The starting design is a 92-residue minibinder set against a peptidase A2 domain-containing protein from the Microgenomates group.

Target: MAFKFTFREEPSSMFGSVHRPYAPVLFWSEKRKRWLRVFMLVDTGADYTILPKRYANRLGINLSEDTARRSTSGVGGSTAIYILRNTIRAKINTWERKVPLGILDSNSIPPLLGRQGFLETFKVTFHKHVTIFEDK

Starting design: DEVRIEQPFGSDDVTQTTVIDDDGINTQLKDASGEPVFVVFADDSAPEEARFFTRAERRRLRRIRRSLLRSPELSRRAKRLVRRLFRLMLGQ

The binder's strands lie along the target's strand from Arg34 to Arg37, with binder Asn26, Gln28 and Val39 in close contact. Binder Phe41 touches target Leu36 and Arg58, and binder Phe52 rests against target Tyr22 and Phe39. Around them, acidic binder residues pair with target Arg32, Arg37, Arg54, Arg58 and Lys91. All structures and binding outcomes here are computed predictions, not measurements.

## Candidate 1

Would one expect p.Val39Ile, p.Asp43Ser and p.Phe52Ile together to weaken binding relative to the starting design? Yes, much weaker binding is predicted. Binder Val39 originally nestles among target Leu26, Trp35, Leu36 and Arg37, Asp43 pairs with target Arg58, and Phe52 meets the target's aromatic rings. The candidate has no reliable modelled placement, and no single mutation can be blamed.

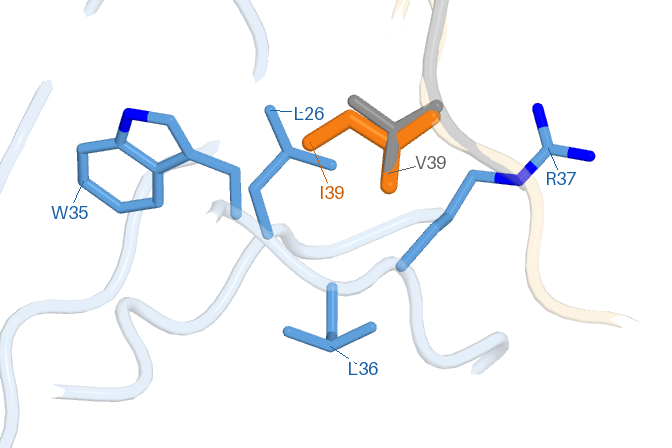
p.Val39Ile, laid onto the earlier pose beside target Leu26, Trp35, Leu36 and Arg37, with the old side chain gray, the new one orange and target residues blue. In every panel, a dashed line is a polar contact in that particular model; a bond that most other predictions lack is treated as absent in the text.

## Candidate 2

Do p.Asp23Leu, p.Pro36Arg and p.Phe41Met affect binding? They seem to: predicted binding weakens. Leucine cannot keep Asp23's salt bridge to target Arg32, and arginine brings positive charge where Pro36 touches target Trp35. Either might hurt, as might replacing Phe41's ring, but the new pose is too uncertain to tell.

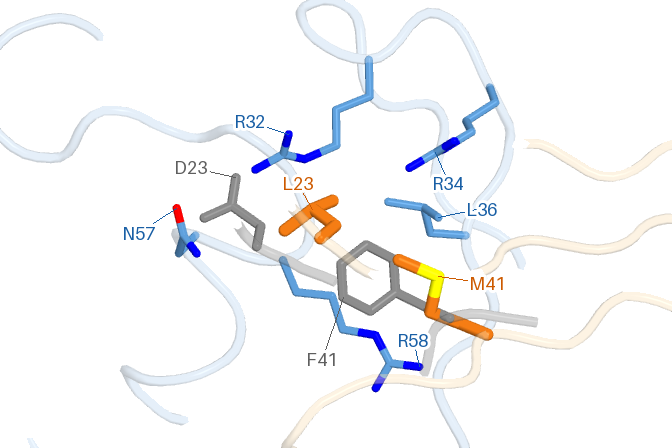
p.Asp23Leu and p.Phe41Met with target Arg32, Arg34, Leu36, Asn57 and Arg58.

## Candidate 3

What is the predicted effect of p.Val19Ile on binding? Negligible. Both side chains lean against target Arg34, so the extra carbon apparently adds little. Elsewhere, binder Asp23 gains a salt bridge to target Lys31, while binder Ser45 loses its hydrogen bond to target Arg58.

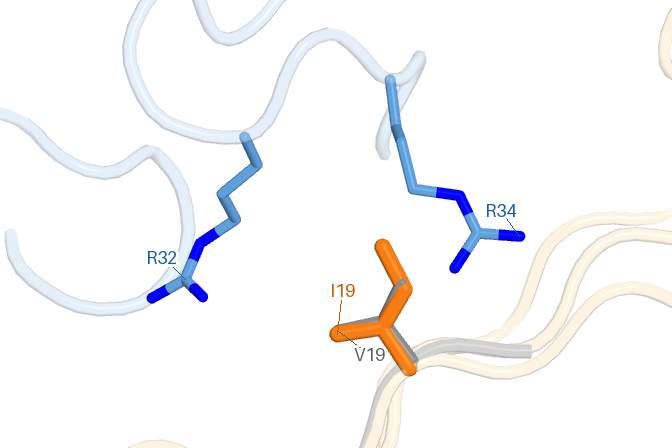
p.Val19Ile with target Arg32 and Arg34.

## Candidate 4

Is the combination of p.Asn26Thr, p.Val39Asp and p.Phe41Pro harmful or helpful? Very harmful to predicted binding. Asn26's hydrogen bonds to target Arg34 are at stake, aspartate puts charge into Val39's largely nonpolar niche, and proline suits strands poorly. Each is a plausible cause, and no dependable pose emerges.

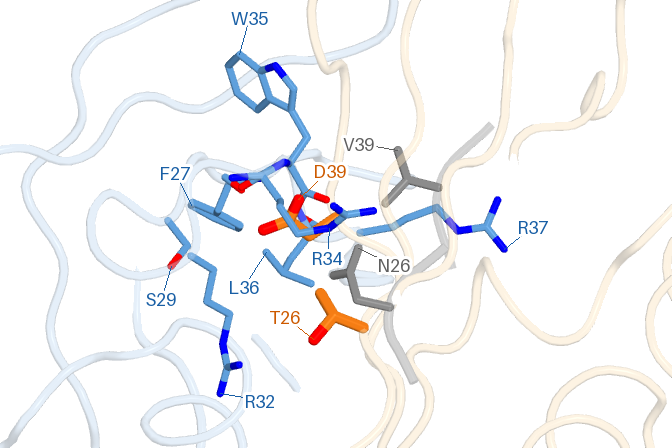
p.Val39Asp and p.Asn26Thr, laid onto the earlier pose near target Arg34, Trp35, Leu36 and Arg37.

## Candidate 5

Could you say whether p.Gln28Met favors binding? No, it is predicted to be unfavorable. Gln28 lies against target Arg34 and hydrogen-bonds to the backbone of target Trp35. Methionine is similar in length but lacks the amide, so losing that bond may be the cause, though the candidate's placement is uncertain.

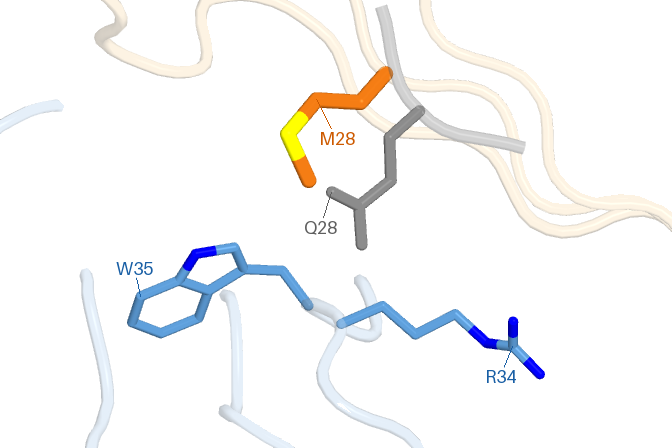
p.Gln28Met with target Arg34 and Trp35.

## Candidate 6

Should p.Asn26Ala, p.Phe38Ile and p.Glu49Asp together bind less well than the running best? Yes, far weaker binding is expected. Alanine removes the amide facing target Arg34, and aspartate shortens Glu49's reach toward target Tyr55 and Arg58. Binder Phe38 only grazes target Arg37 to begin with. The model cannot settle on a pose, and the effects remain entangled.

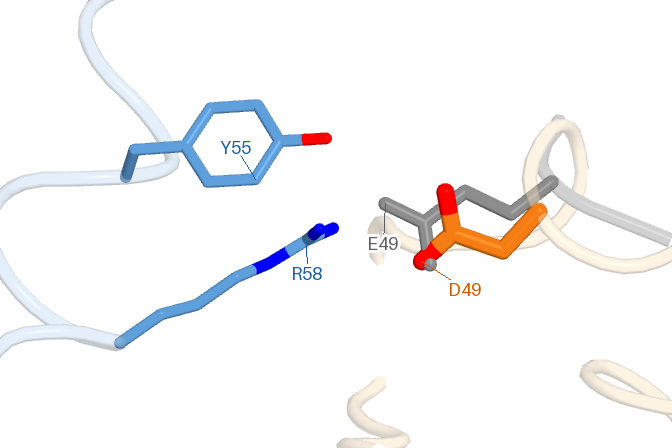
p.Glu49Asp with target Tyr55 and Arg58.

## Candidate 7

Does p.Phe52Ser change binding? It doesn't appear to, in the prediction. Serine gives up the contact with target Tyr22 and the backbone hydrogen bond to target Arg8, but still touches target Phe39 and now hydrogen-bonds to target Arg37. Those new bonds may offset the losses, which include hydrogen bonds to target Arg34 and binder Arg51's salt bridge to target Glu10.

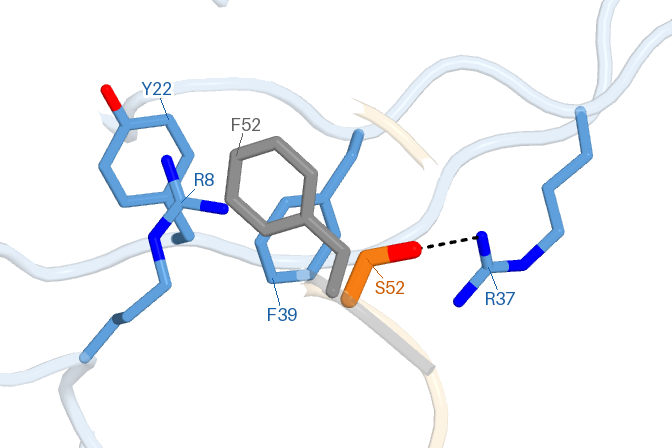
p.Phe52Ser with target Arg8, Tyr22, Arg37 and Phe39.

## Candidate 8

What verdict describes the modelled binding consequence of p.Phe52Met? None. Methionine preserves the backbone bond to target Arg8 and the contacts with target Tyr22 and Phe39, and binder Phe53 now also reaches Phe39. An aromatic ring seems dispensable at position 52.

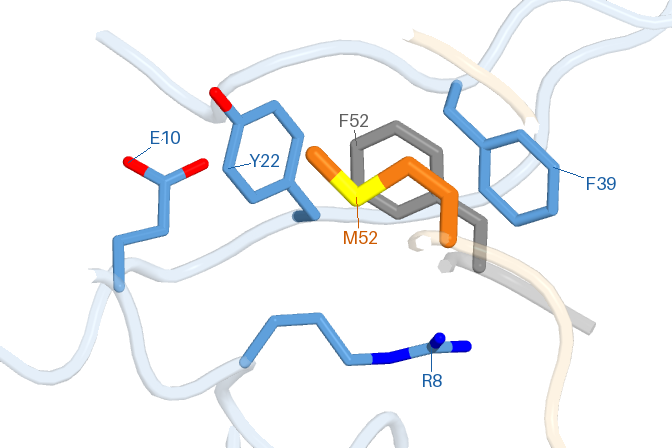
p.Phe52Met with target Arg8, Glu10, Tyr22 and Phe39.

## Candidate 9

Does p.Asn26Trp hurt or help? It helps predicted binding greatly, and the candidate becomes the running best. Asparagine's hydrogen bonds to target Arg34 give way to a tryptophan that lies against that arginine and hydrogen-bonds to the backbone of target Trp35. Binder Gln28 loses those same contacts, and binder Thr17 loses its backbone bond to Arg34. The indole probably succeeds by offering both a broad face for arginine and an NH donor.

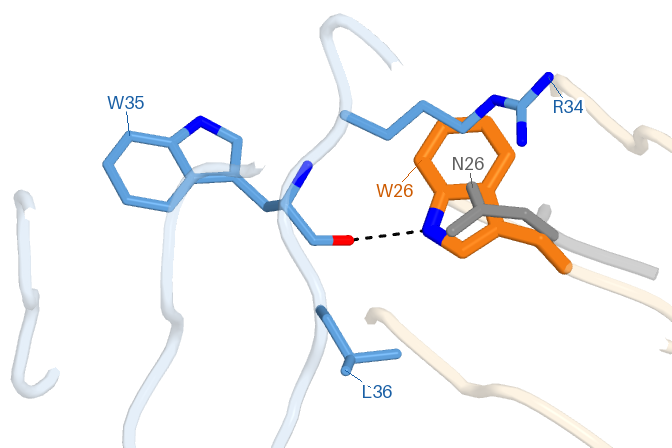
p.Asn26Trp with target Arg34, Trp35 and Leu36.

## Candidate 10

Is p.Phe41Pro a favorable change? No, it is strongly unfavorable for computed binding. Phenylalanine touches target Leu36 and Arg58, whereas proline makes no lasting contact. The hydrogen bonds from binder Trp26 to target Trp35 and from binder Asp23 to target Asn57 also disappear, suggesting that proline, which lacks a backbone NH, disturbs the sheet.

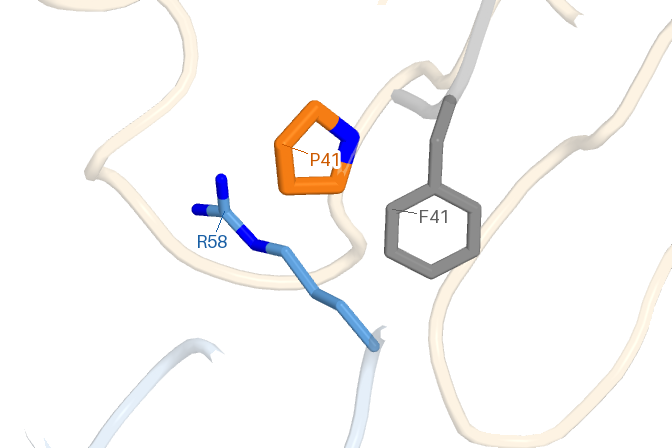
p.Phe41Pro near target Arg58, with the old binder laid onto the new pose.

## Candidate 11

Would one anticipate weaker binding from p.Trp26Phe, p.Glu35Tyr and p.Phe52Arg together? Yes, the predicted drop is large. Phenylalanine lacks Trp26's hydrogen-bond donor, tyrosine cannot keep Glu35's salt bridge to target Lys91, and Arg52 adds positive charge near an arginine-rich surface. With no trustworthy pose, these remain possibilities.

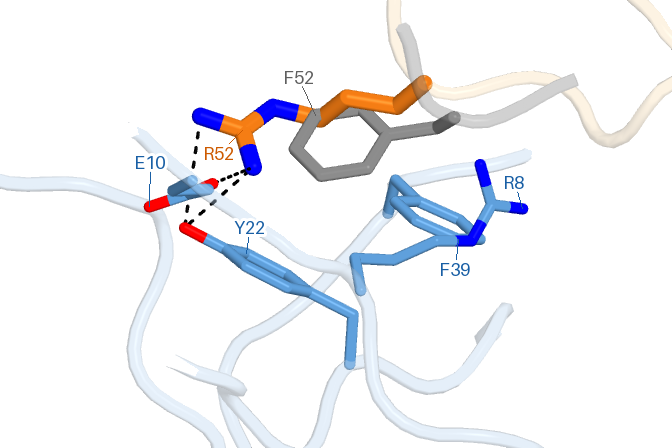
p.Phe52Arg with target Arg8, Glu10, Tyr22 and Phe39.

## Candidate 12

Does p.Thr27Val affect binding? It seems to: predicted binding improves, making this the running best. Neither residue holds a contact with the target. Binder Glu35 gains contact with target Thr94 and binder Val19 leaves target Arg34, which hardly explains the gain. Valine may steady the strand carrying Trp26.

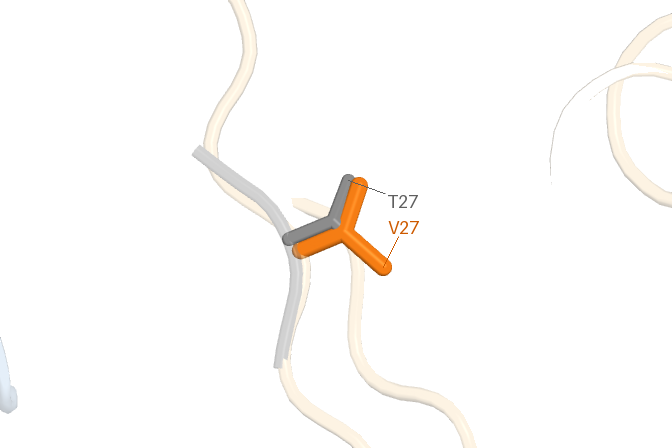
p.Thr27Val, with no target residue near enough to draw.

## Candidate 13

How much does p.Glu57Asp alter predicted binding? Negligibly. The shorter aspartate loses the salt bridge and only brushes target Arg37, suggesting that this pairing contributes little. Binder Val19 returns to target Arg34, and binder Glu35 leaves target Thr94.

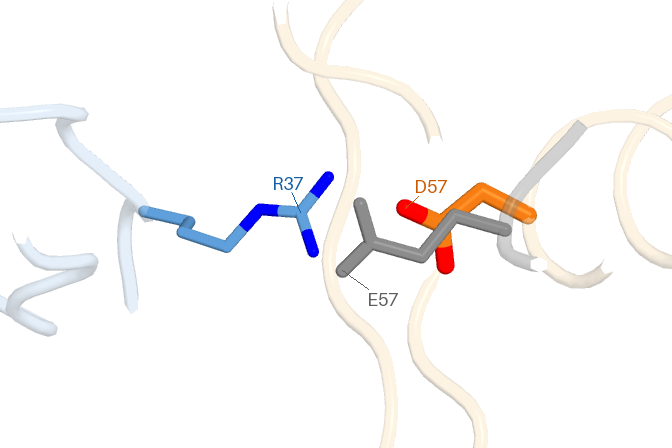
p.Glu57Asp with target Arg37.

## Candidate 14

Is p.Trp26Thr harmful or helpful? Severely harmful, by prediction, with no convincing pose remaining. Threonine is probably too short to cover target Arg34 or reach the backbone of target Trp35 as tryptophan does.

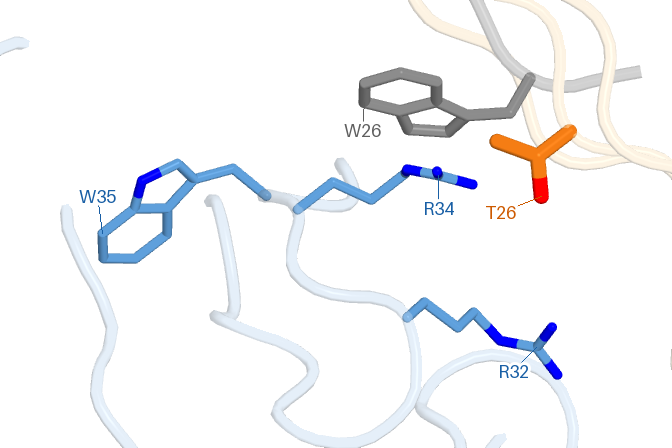
p.Trp26Thr with target Arg32, Arg34 and Trp35.

## Candidate 15

Could you say whether p.Asp43Asn is favorable? It is neutral for predicted binding. The uncharged amide loses the salt bridge and scarcely meets target Arg58, while binder Val19 regains target Arg34. Other binder residues also engage Arg58, which may make this charge expendable.

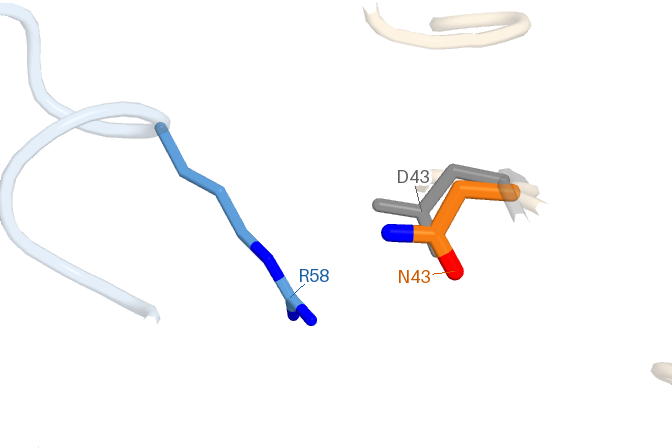
p.Asp43Asn with target Arg58.

## Candidate 16

Should p.Phe41Leu, p.Arg51Gln and p.Glu57Asp together bind less well than the running best? No, better binding is anticipated, and all are carried forward. Leu41 keeps target Leu36 but releases target Arg58, whose salt bridge passes from binder Glu49 to Glu48. Gln51 trades a salt bridge with target Glu10 for contact and a backbone hydrogen bond with target Arg8. Asp57 leaves target Arg37, and binder Asp23 gains a salt bridge to target Arg34. Since p.Glu57Asp alone is neutral, the other mutations probably matter, but their shares are unknown.

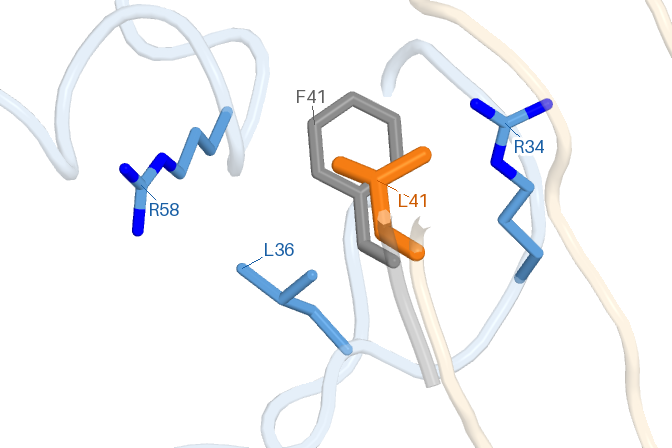
p.Phe41Leu with target Arg34, Leu36 and Arg58.

## The overall best

Candidate 16 is the best design, carrying p.Asn26Trp, p.Thr27Val, p.Phe41Leu, p.Arg51Gln and p.Glu57Asp. Its interface is confidently modelled, and it is predicted to bind far better than the start.

Final design: DEVRIEQPFGSDDVTQTTVIDDDGIWVQLKDASGEPVFVVLADDSAPEEAQFFTRADRRRLRRIRRSLLRSPELSRRAKRLVRRLFRLMLGQ

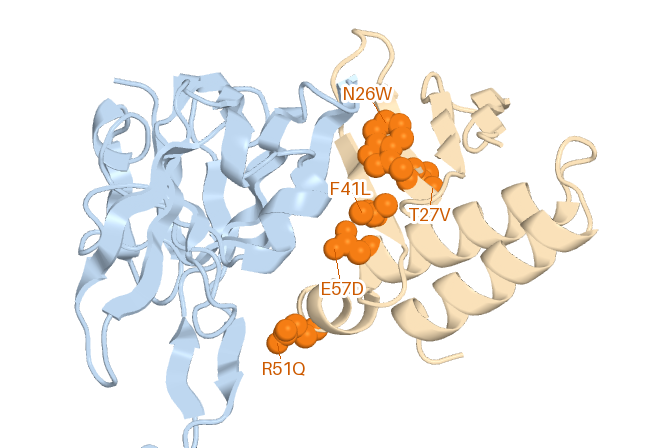
The final complex, with the target pale blue, the binder pale orange and side chains that differ from the start as orange spheres.

## What this target wants

Above all, the predictions favor tryptophan at binder position 26, covering target Arg34 and bonding to the backbone of target Trp35, with valine beside it at 27. Nonpolar Pro36, Val39 and Leu41 cover the target's Leu26, Trp35 and Leu36, though Pro36 and Val39 are never varied alone.

The best model surrounds this core with acids: binder Asp21 and Asp23 face target Arg32 or Arg34, Glu35 faces Lys91, and Glu48 faces Arg54 and Arg58. Binder Gln51 meets target Arg8. The salt bridges from binder positions 43 and 57 each appear dispensable, and position 52 accepts phenylalanine, methionine or serine.

The predictions argue against threonine at 26, proline at 41 and, with Asn26 present, methionine at 28. Charge at 39 and added arginines at 36 or 52 also look risky, though they appear only alongside other mutations.